User: The target is the UPF0122 protein DBX62_10290 from Clostridia.

Target sequence: MDKRLRLGLLLDWYGALLTDRQRATLEQSLNEDCSLAEIAEREGVSRQAVRDAILRGEDQLEQYEAKLGFLARDMALIASINEMRKNSADEDMQKGLDALIERIEGNNGI

Starting nanobody: QVQLVESGGGLVQAGGSLRLSCAASGSGYIIILMGWYRQAPGKQRELVAAISRRGRIIYADSVKGRFTLSRDNAKNTVYLQMNSLKPEDTAVYYCNVLIVGEYWGQGTQVTVSS

Folding the sequences together gives this model.
Amino acid sequence: MDKRLRLGLLLDWYGALLTDRQRATLEQSLNEDCSLAEIAEREGVSRQAVRDAILRGEDQLEQYEAKLGFLARDMALIASINEMRKNSADEDMQKGLDALIERIEGNNGI
Amino acid sequence: QVQLVESGGGLVQAGGSLRLSCAASGSGYIIILMGWYRQAPGKQRELVAAISRRGRIIYADSVKGRFTLSRDNAKNTVYLQMNSLKPEDTAVYYCNVLIVGEYWGQGTQVTVSS
């Protein structure tokens, strides 16, 4: 998986565990058209401080995933559901799988 | 069995625009990620843009502000609007979906002349 894609998924799961400033810096770097210089100006810090904050935030998200594994478990659950759909034409099974999908969509993550 | 139908590539002058589309069809799989990768001659395939199930869009740094990914959920289709095209955007563009594993389109050529 591309590093940026993974970081985005980790932010969806764990972004609320970051400080507001850390989360905003990562979101600007990842999803907005913001250079390090623009982020630094907005936050009143050096470009190096922004880079360091991004790297620390990325490492912290990876540490949360290493300990909690919610992204990996959610992806494995979706893969299992897709295998069941592939192997079944049963309408009642499909309805049960739809209900599971709705529960997954209610979770923070993928 | 997921089928991917790509369209919209071609030749364009630098500064021009193209719009790529990719429609996913097949059994009702949950798509985790859907988007575009590109590969220029002699280079590795790289991410261009992708969208997650929850609607988070990720762009490569080289295309931010110029390319816009959008999704039509009713048609299971993603669109890549490519503006301000540069010769370095010349590549084969591949639709990609992540389900149990990755599924790839056949690719569409985008050529940007100077």

All structures and binding effects here are computed, not measured.

Numbering each chain sequentially, what does Y29F+I30L do to the nanobody?

Expert: It is predicted to be very damaging. In the starting CDR1, Tyr29 lies against the target's Asn82 and Lys86, while Ile30 sits among Ile78, Ile81 and Ile101. The edits remove a hydroxyl and move a branch point, but the model finds no reliable placement, so contacts cannot explain the loss.

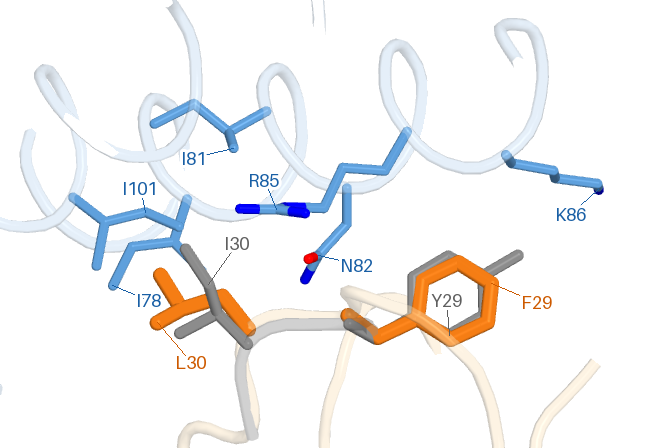
Y29F+I30L overlaid on the earlier pose near target Ile78, Asn82 and Lys86, with old side chains gray, new ones orange and target residues blue. Throughout, dashed lines are the polar contacts of just the one model drawn; the description keeps to bonds found in a majority of the models.

User: What about A50L+I58T+I99T?

Expert: This design is far inferior by the score, with no dependable pose. Originally Ala50 meets the target's Leu5, Ile58 covers its Arg4, Leu5 and Leu30, and Ile99 touches its Asn82. Leucine may crowd that patch, or the threonines may offer too little nonpolar surface.

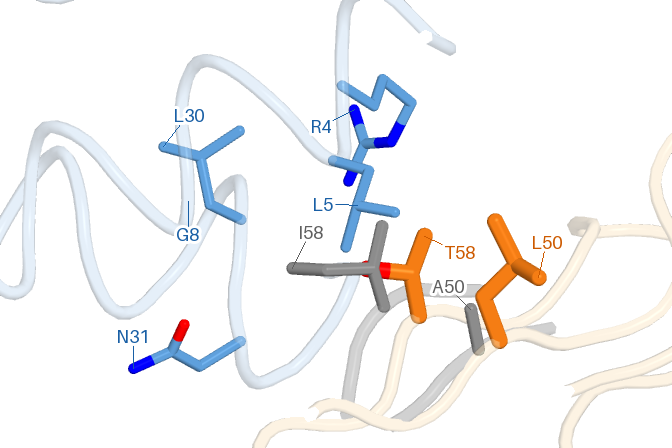
A50L and I58T beside target Arg4, Leu5 and Leu30.

User: And I30T+L33P+R56Y?

Expert: The nanobody is much less likely to bind, by the model, and its position is uncertain. Tyrosine cannot reproduce Arg56's salt bridges to the target's Asp12 and Glu27. Threonine also makes a hydrophobic contact more polar, and proline could distort the backbone where Leu33 meets target Met1 and Leu5.

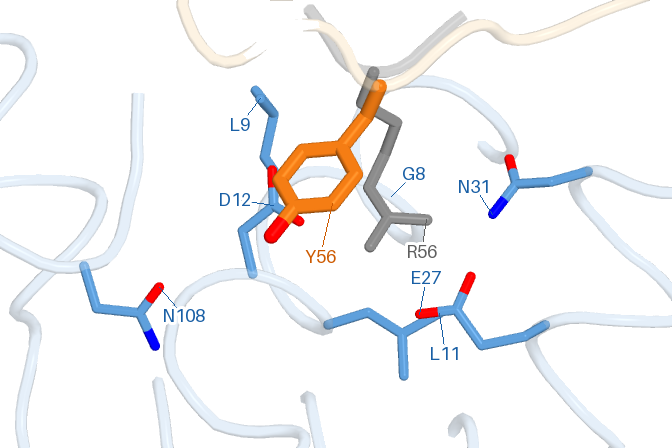
R56Y overlaid on the earlier pose near target Gly8, Asp12 and Glu27.

User: How does R53S+I57V+V100I fare?

Expert: The modelled interaction gets much weaker, and no trustworthy complex emerges. Serine gives up Arg53's salt bridge to target Glu105. Ile57 only grazes the target's Asn31, and Val100 rests against its Ala79 and Glu83. Which edit matters is unclear.

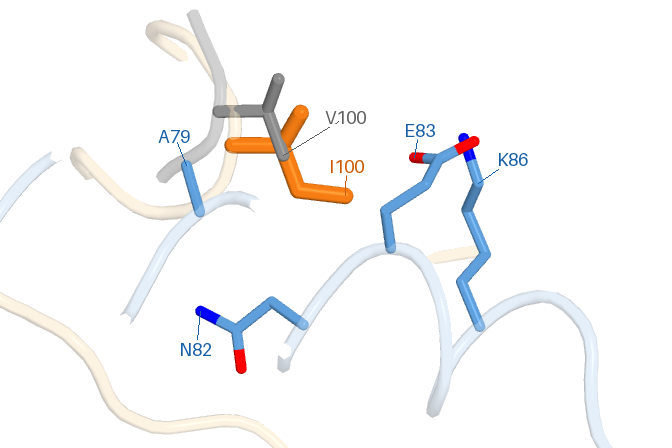
V100I near target Ala79 and Glu83.

User: What happens with I32L+S52T?

Expert: It is inferior by the score, so the starting nanobody remains the best design so far. Leu32 trades the target's Ile78 for Met75. Thr52 reaches target Leu9 and hydrogen-bonds to Asp12, both of which serine only brushed. However, the binder's Ile30 loses Ile81 and its Ile99 loses Asn82, which may outweigh those gains.

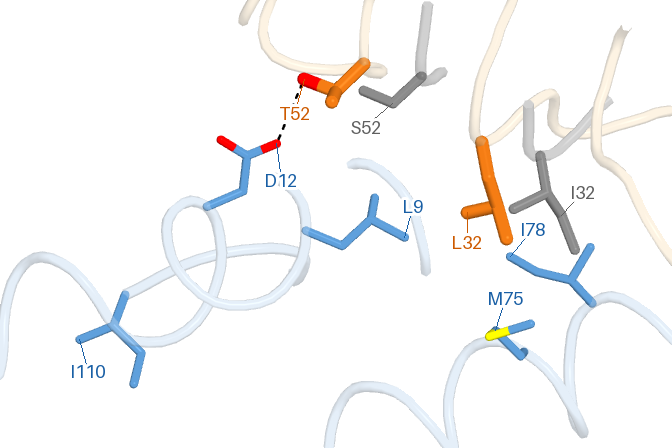
I32L+S52T with target Leu9, Asp12, Met75 and Ile78.

User: And Y29F+S52D?

Expert: The pair is predicted to be severely damaging, leaving no credible pose. Asp52 would put a negative charge near the target's Asp12, where repulsion is plausible. Y29F also appears in the first design, making it suspect, though it is never tested alone.

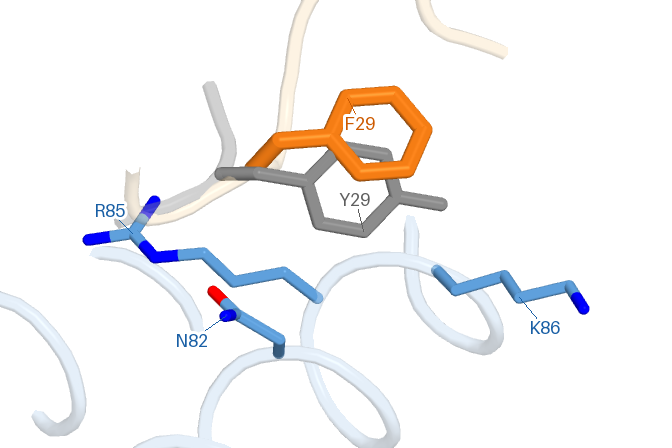
Y29F overlaid on the earlier pose beside target Asn82, Arg85 and Lys86.

User: What about S52I+R53S+V100D?

Expert: The modelled interaction gets stronger, and all three edits carry forward into the best design so far. Ile52 settles against the target's Gly8 and Leu9, plausibly because a nonpolar side chain suits that helix surface. The gain comes even though Ser53 loses the salt bridge to target Glu105 and Asp100 sits near the like-charged Glu83. That bridge from position 53 therefore looks dispensable.

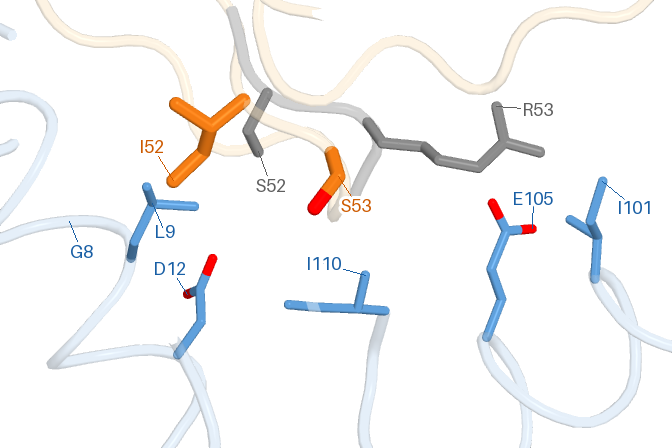
S52I and R53S near target Gly8, Leu9 and Glu105.

User: From there, what does Y29R+I30T+R56D do?

Expert: By the model, this design is far less likely to bind, and it cannot be placed with confidence. Asp56 reverses the charge facing the target's Asp12 and Glu27. Thr30 offers less to the target's isoleucines, and Arg29 puts a positive charge where tyrosine touched Lys86. Any of these could contribute.

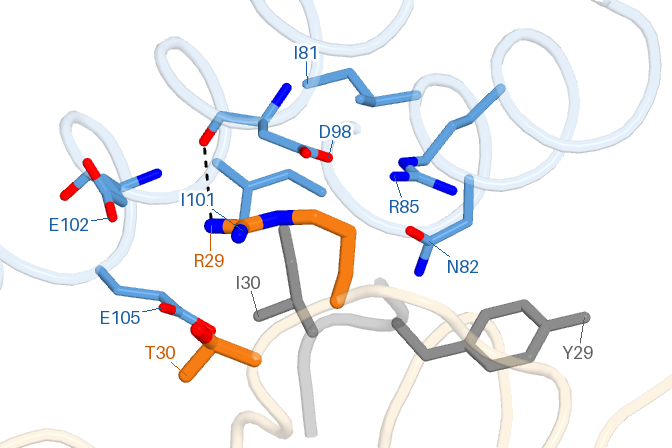
Y29R and I30T near target Ile81, Asn82, Arg85 and Ile101.

User: How about L98F+D100Y+E102G?

Expert: These CDR3 edits weaken the modelled interaction. Phe98 gains the target's Ile78 and Asn82, Tyr100 moves from Ala79 to Met75 and Ile78, and binder position 102 makes no lasting contact either way. The pose shifts, and the binder's Ile30 loses Ile78 and Ile81. The new rings may be displacing CDR1.

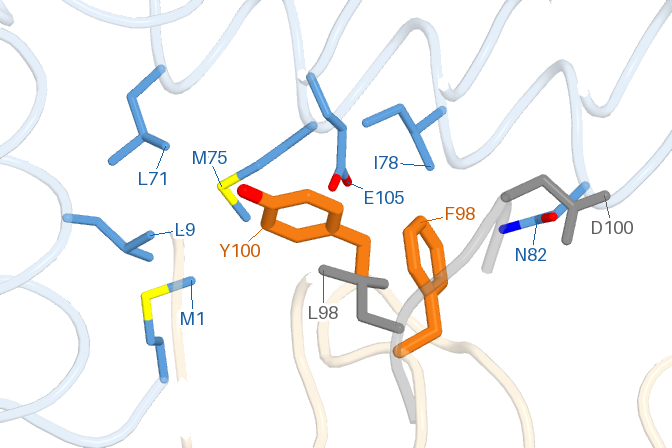
L98F and D100Y near target Met75, Ile78 and Asn82, with the old binder overlaid on the new pose.

User: And G28R+S53V?

Expert: This is superior by the score and becomes the best design so far. Gly28 offered only a backbone hydrogen bond to the target's Arg85. Arg28 lies along Arg85 and Ile101 and forms a salt bridge with Glu105, while the binder's Ile30 gains Ile104. Val53 only skims target Leu9 and Ile78, so arginine seems the likelier contributor, though both edits are kept.

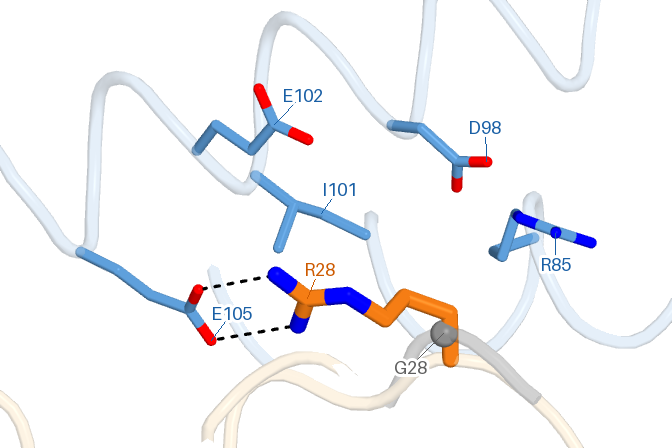
G28R beside target Arg85, Ile101 and Glu105.

User: What is the effect of R54G+R56Y?

Expert: It is predicted to be highly damaging. Gly54 gives up a salt bridge to the target's Asp74. Tyr56 keeps several contacts and hydrogen-bonds to target Glu27, but loses the salt bridges to Asp12 and Glu27 and the bond to Gly8's backbone. This acidic region appears to favor positive charge.

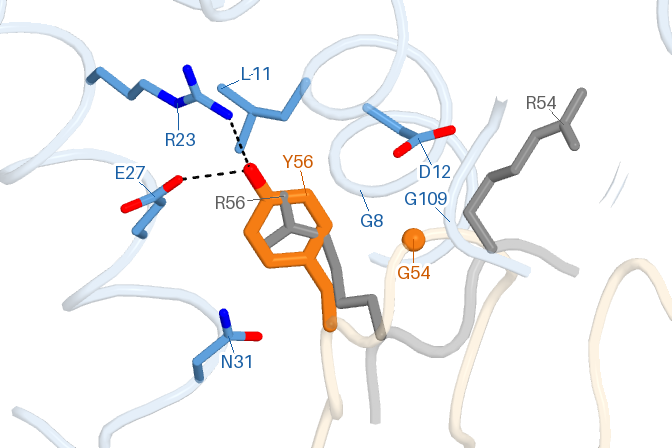
R54G+R56Y near target Gly8, Asp12 and Glu27.

User: What about I30L+I58V?

Expert: The nanobody is more likely to bind, by the model, making this the best design so far. Its Leu30 keeps the target's Ile78, Ile101 and Ile104 and a backbone hydrogen bond to Asn82, while exchanging Ile81 for Glu105. Val58 retains isoleucine's partners, and the binder's Arg54 gains a hydrogen bond to the backbone of Ile110. Leucine may fit slightly differently here, and its presence in the first design need not explain that loss.

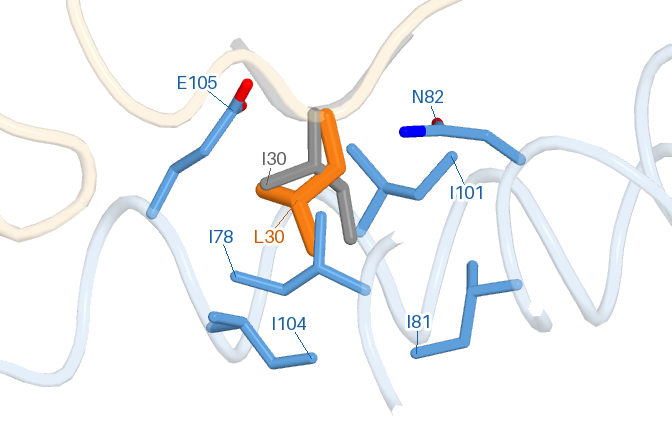
I30L among target Ile78, Ile101, Ile104 and Glu105.

User: And the reversions I52S+V58I?

Expert: They are predicted to be tolerated, with essentially no change, and are not kept. Ser52 loses the close fit against target Gly8 and Leu9, while Ile58 covers the same residues as valine. The binder's Leu47 gains Arg4 and its Arg56 gains closer contact with Asp12, perhaps compensating. Ile52 thus seems optional at this stage.

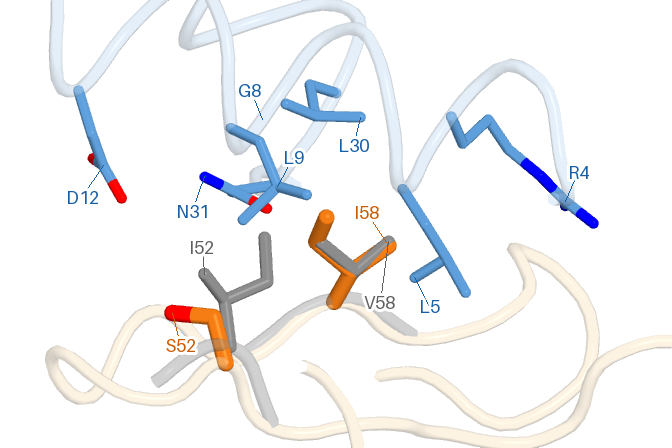
I52S+V58I near target Leu5, Gly8, Leu9 and Leu30.

User: How does S27H+R28T do?

Expert: It is inferior by the score. His27 rests on the target's Lys86, which serine only grazed, but Thr28 makes no stable contact. Losing arginine's reach to target Arg85, Ile101 and Glu105 is the probable cost.

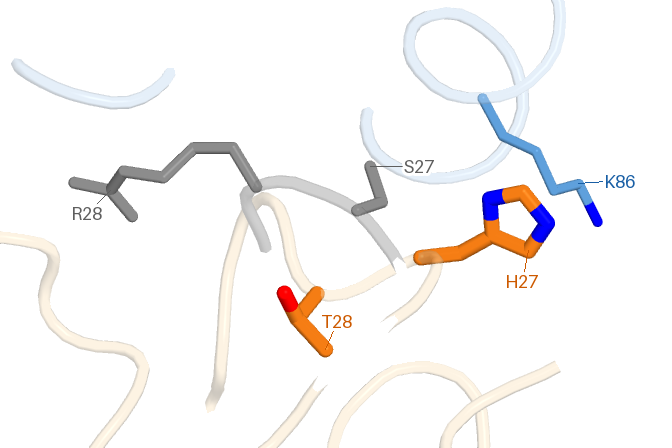
S27H+R28T near target Lys86, with the old binder overlaid on the new pose.

User: What about L30N+I32F+V53K?

Expert: The modelled interaction becomes far weaker. Asn30 keeps the backbone bond to the target's Asn82 but loses leucine's hydrophobic contacts. Phe32 adds target Leu9, and Lys53 moves from Ile78 to Glu105, while the binder's Arg28 loses its Glu105 salt bridge. A polar residue at position 30 is a likely problem, though it is not isolated.

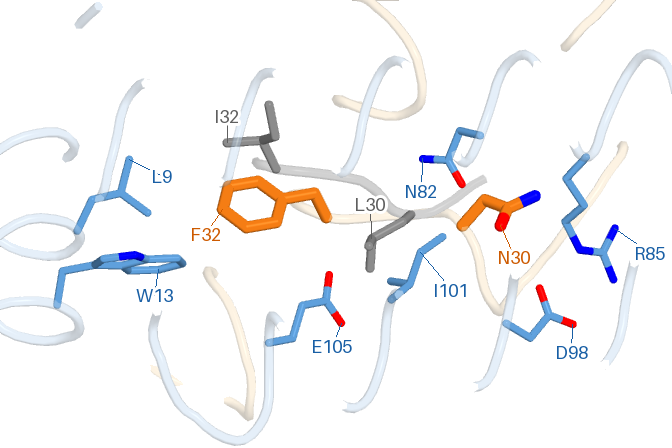
L30N and I32F near target Leu9, Asn82 and Ile101.

User: And Y29G+L98F?

Expert: This design is much less likely to bind, by the model. Tyr29 now touches the target only lightly and Phe98 gains contact with its Met75, so direct contacts explain little. The binder's Arg28, however, loses target Ile101 and Glu105 and sits near the like-charged Arg85. Tyrosine may help hold CDR1 in shape.

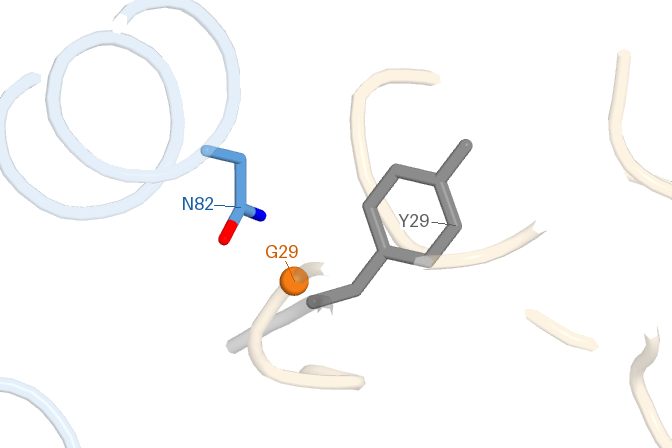
Y29G beside target Asn82.

User: Which design is best overall, and what does this target want?

Expert: The best is the one reached with I30L+I58V. It carries G28R+I30L+S52I+R53V+I58V+V100D and is far superior to the start by the score, with a confidently predicted interface.

Final sequence: QVQLVESGGGLVQAGGSLRLSCAASGSRYLIILMGWYRQAPGKQRELVAAIIVRGRIVYADSVKGRFTLSRDNAKNTVYLQMNSLKPEDTAVYYCNVLIDGEYWGQGTQVTVSS

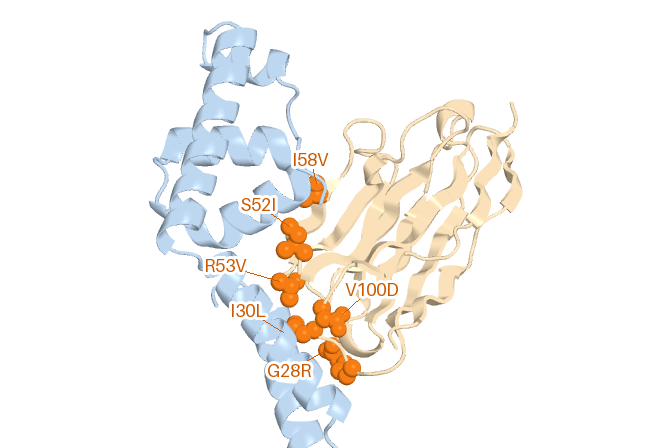
The final complex, with the target pale blue, the binder pale orange and side chains that differ from the start as orange spheres.

The predictions favor two hydrophobic patches flanked by arginines. On one, the binder's Leu30 and Ile32 cover the target's Met75, Ile78, Ile101 and Ile104. On the other, its Leu33, Leu47, Ala50 and Val58 surround target Leu5, with isoleucine also acceptable at 58 and either isoleucine or serine at 52. Long, positive side chains suit the acidic borders: the binder's Arg28 pairs with target Glu105, Arg54 with Asp74, and Arg56 with Asp12 and Glu27.

The predictions argue against removing those arginines, making binder position 30 polar, putting an acid at 52, replacing Tyr29 or adding aromatic bulk at 98. Because every design combines edits, these preferences remain inferences.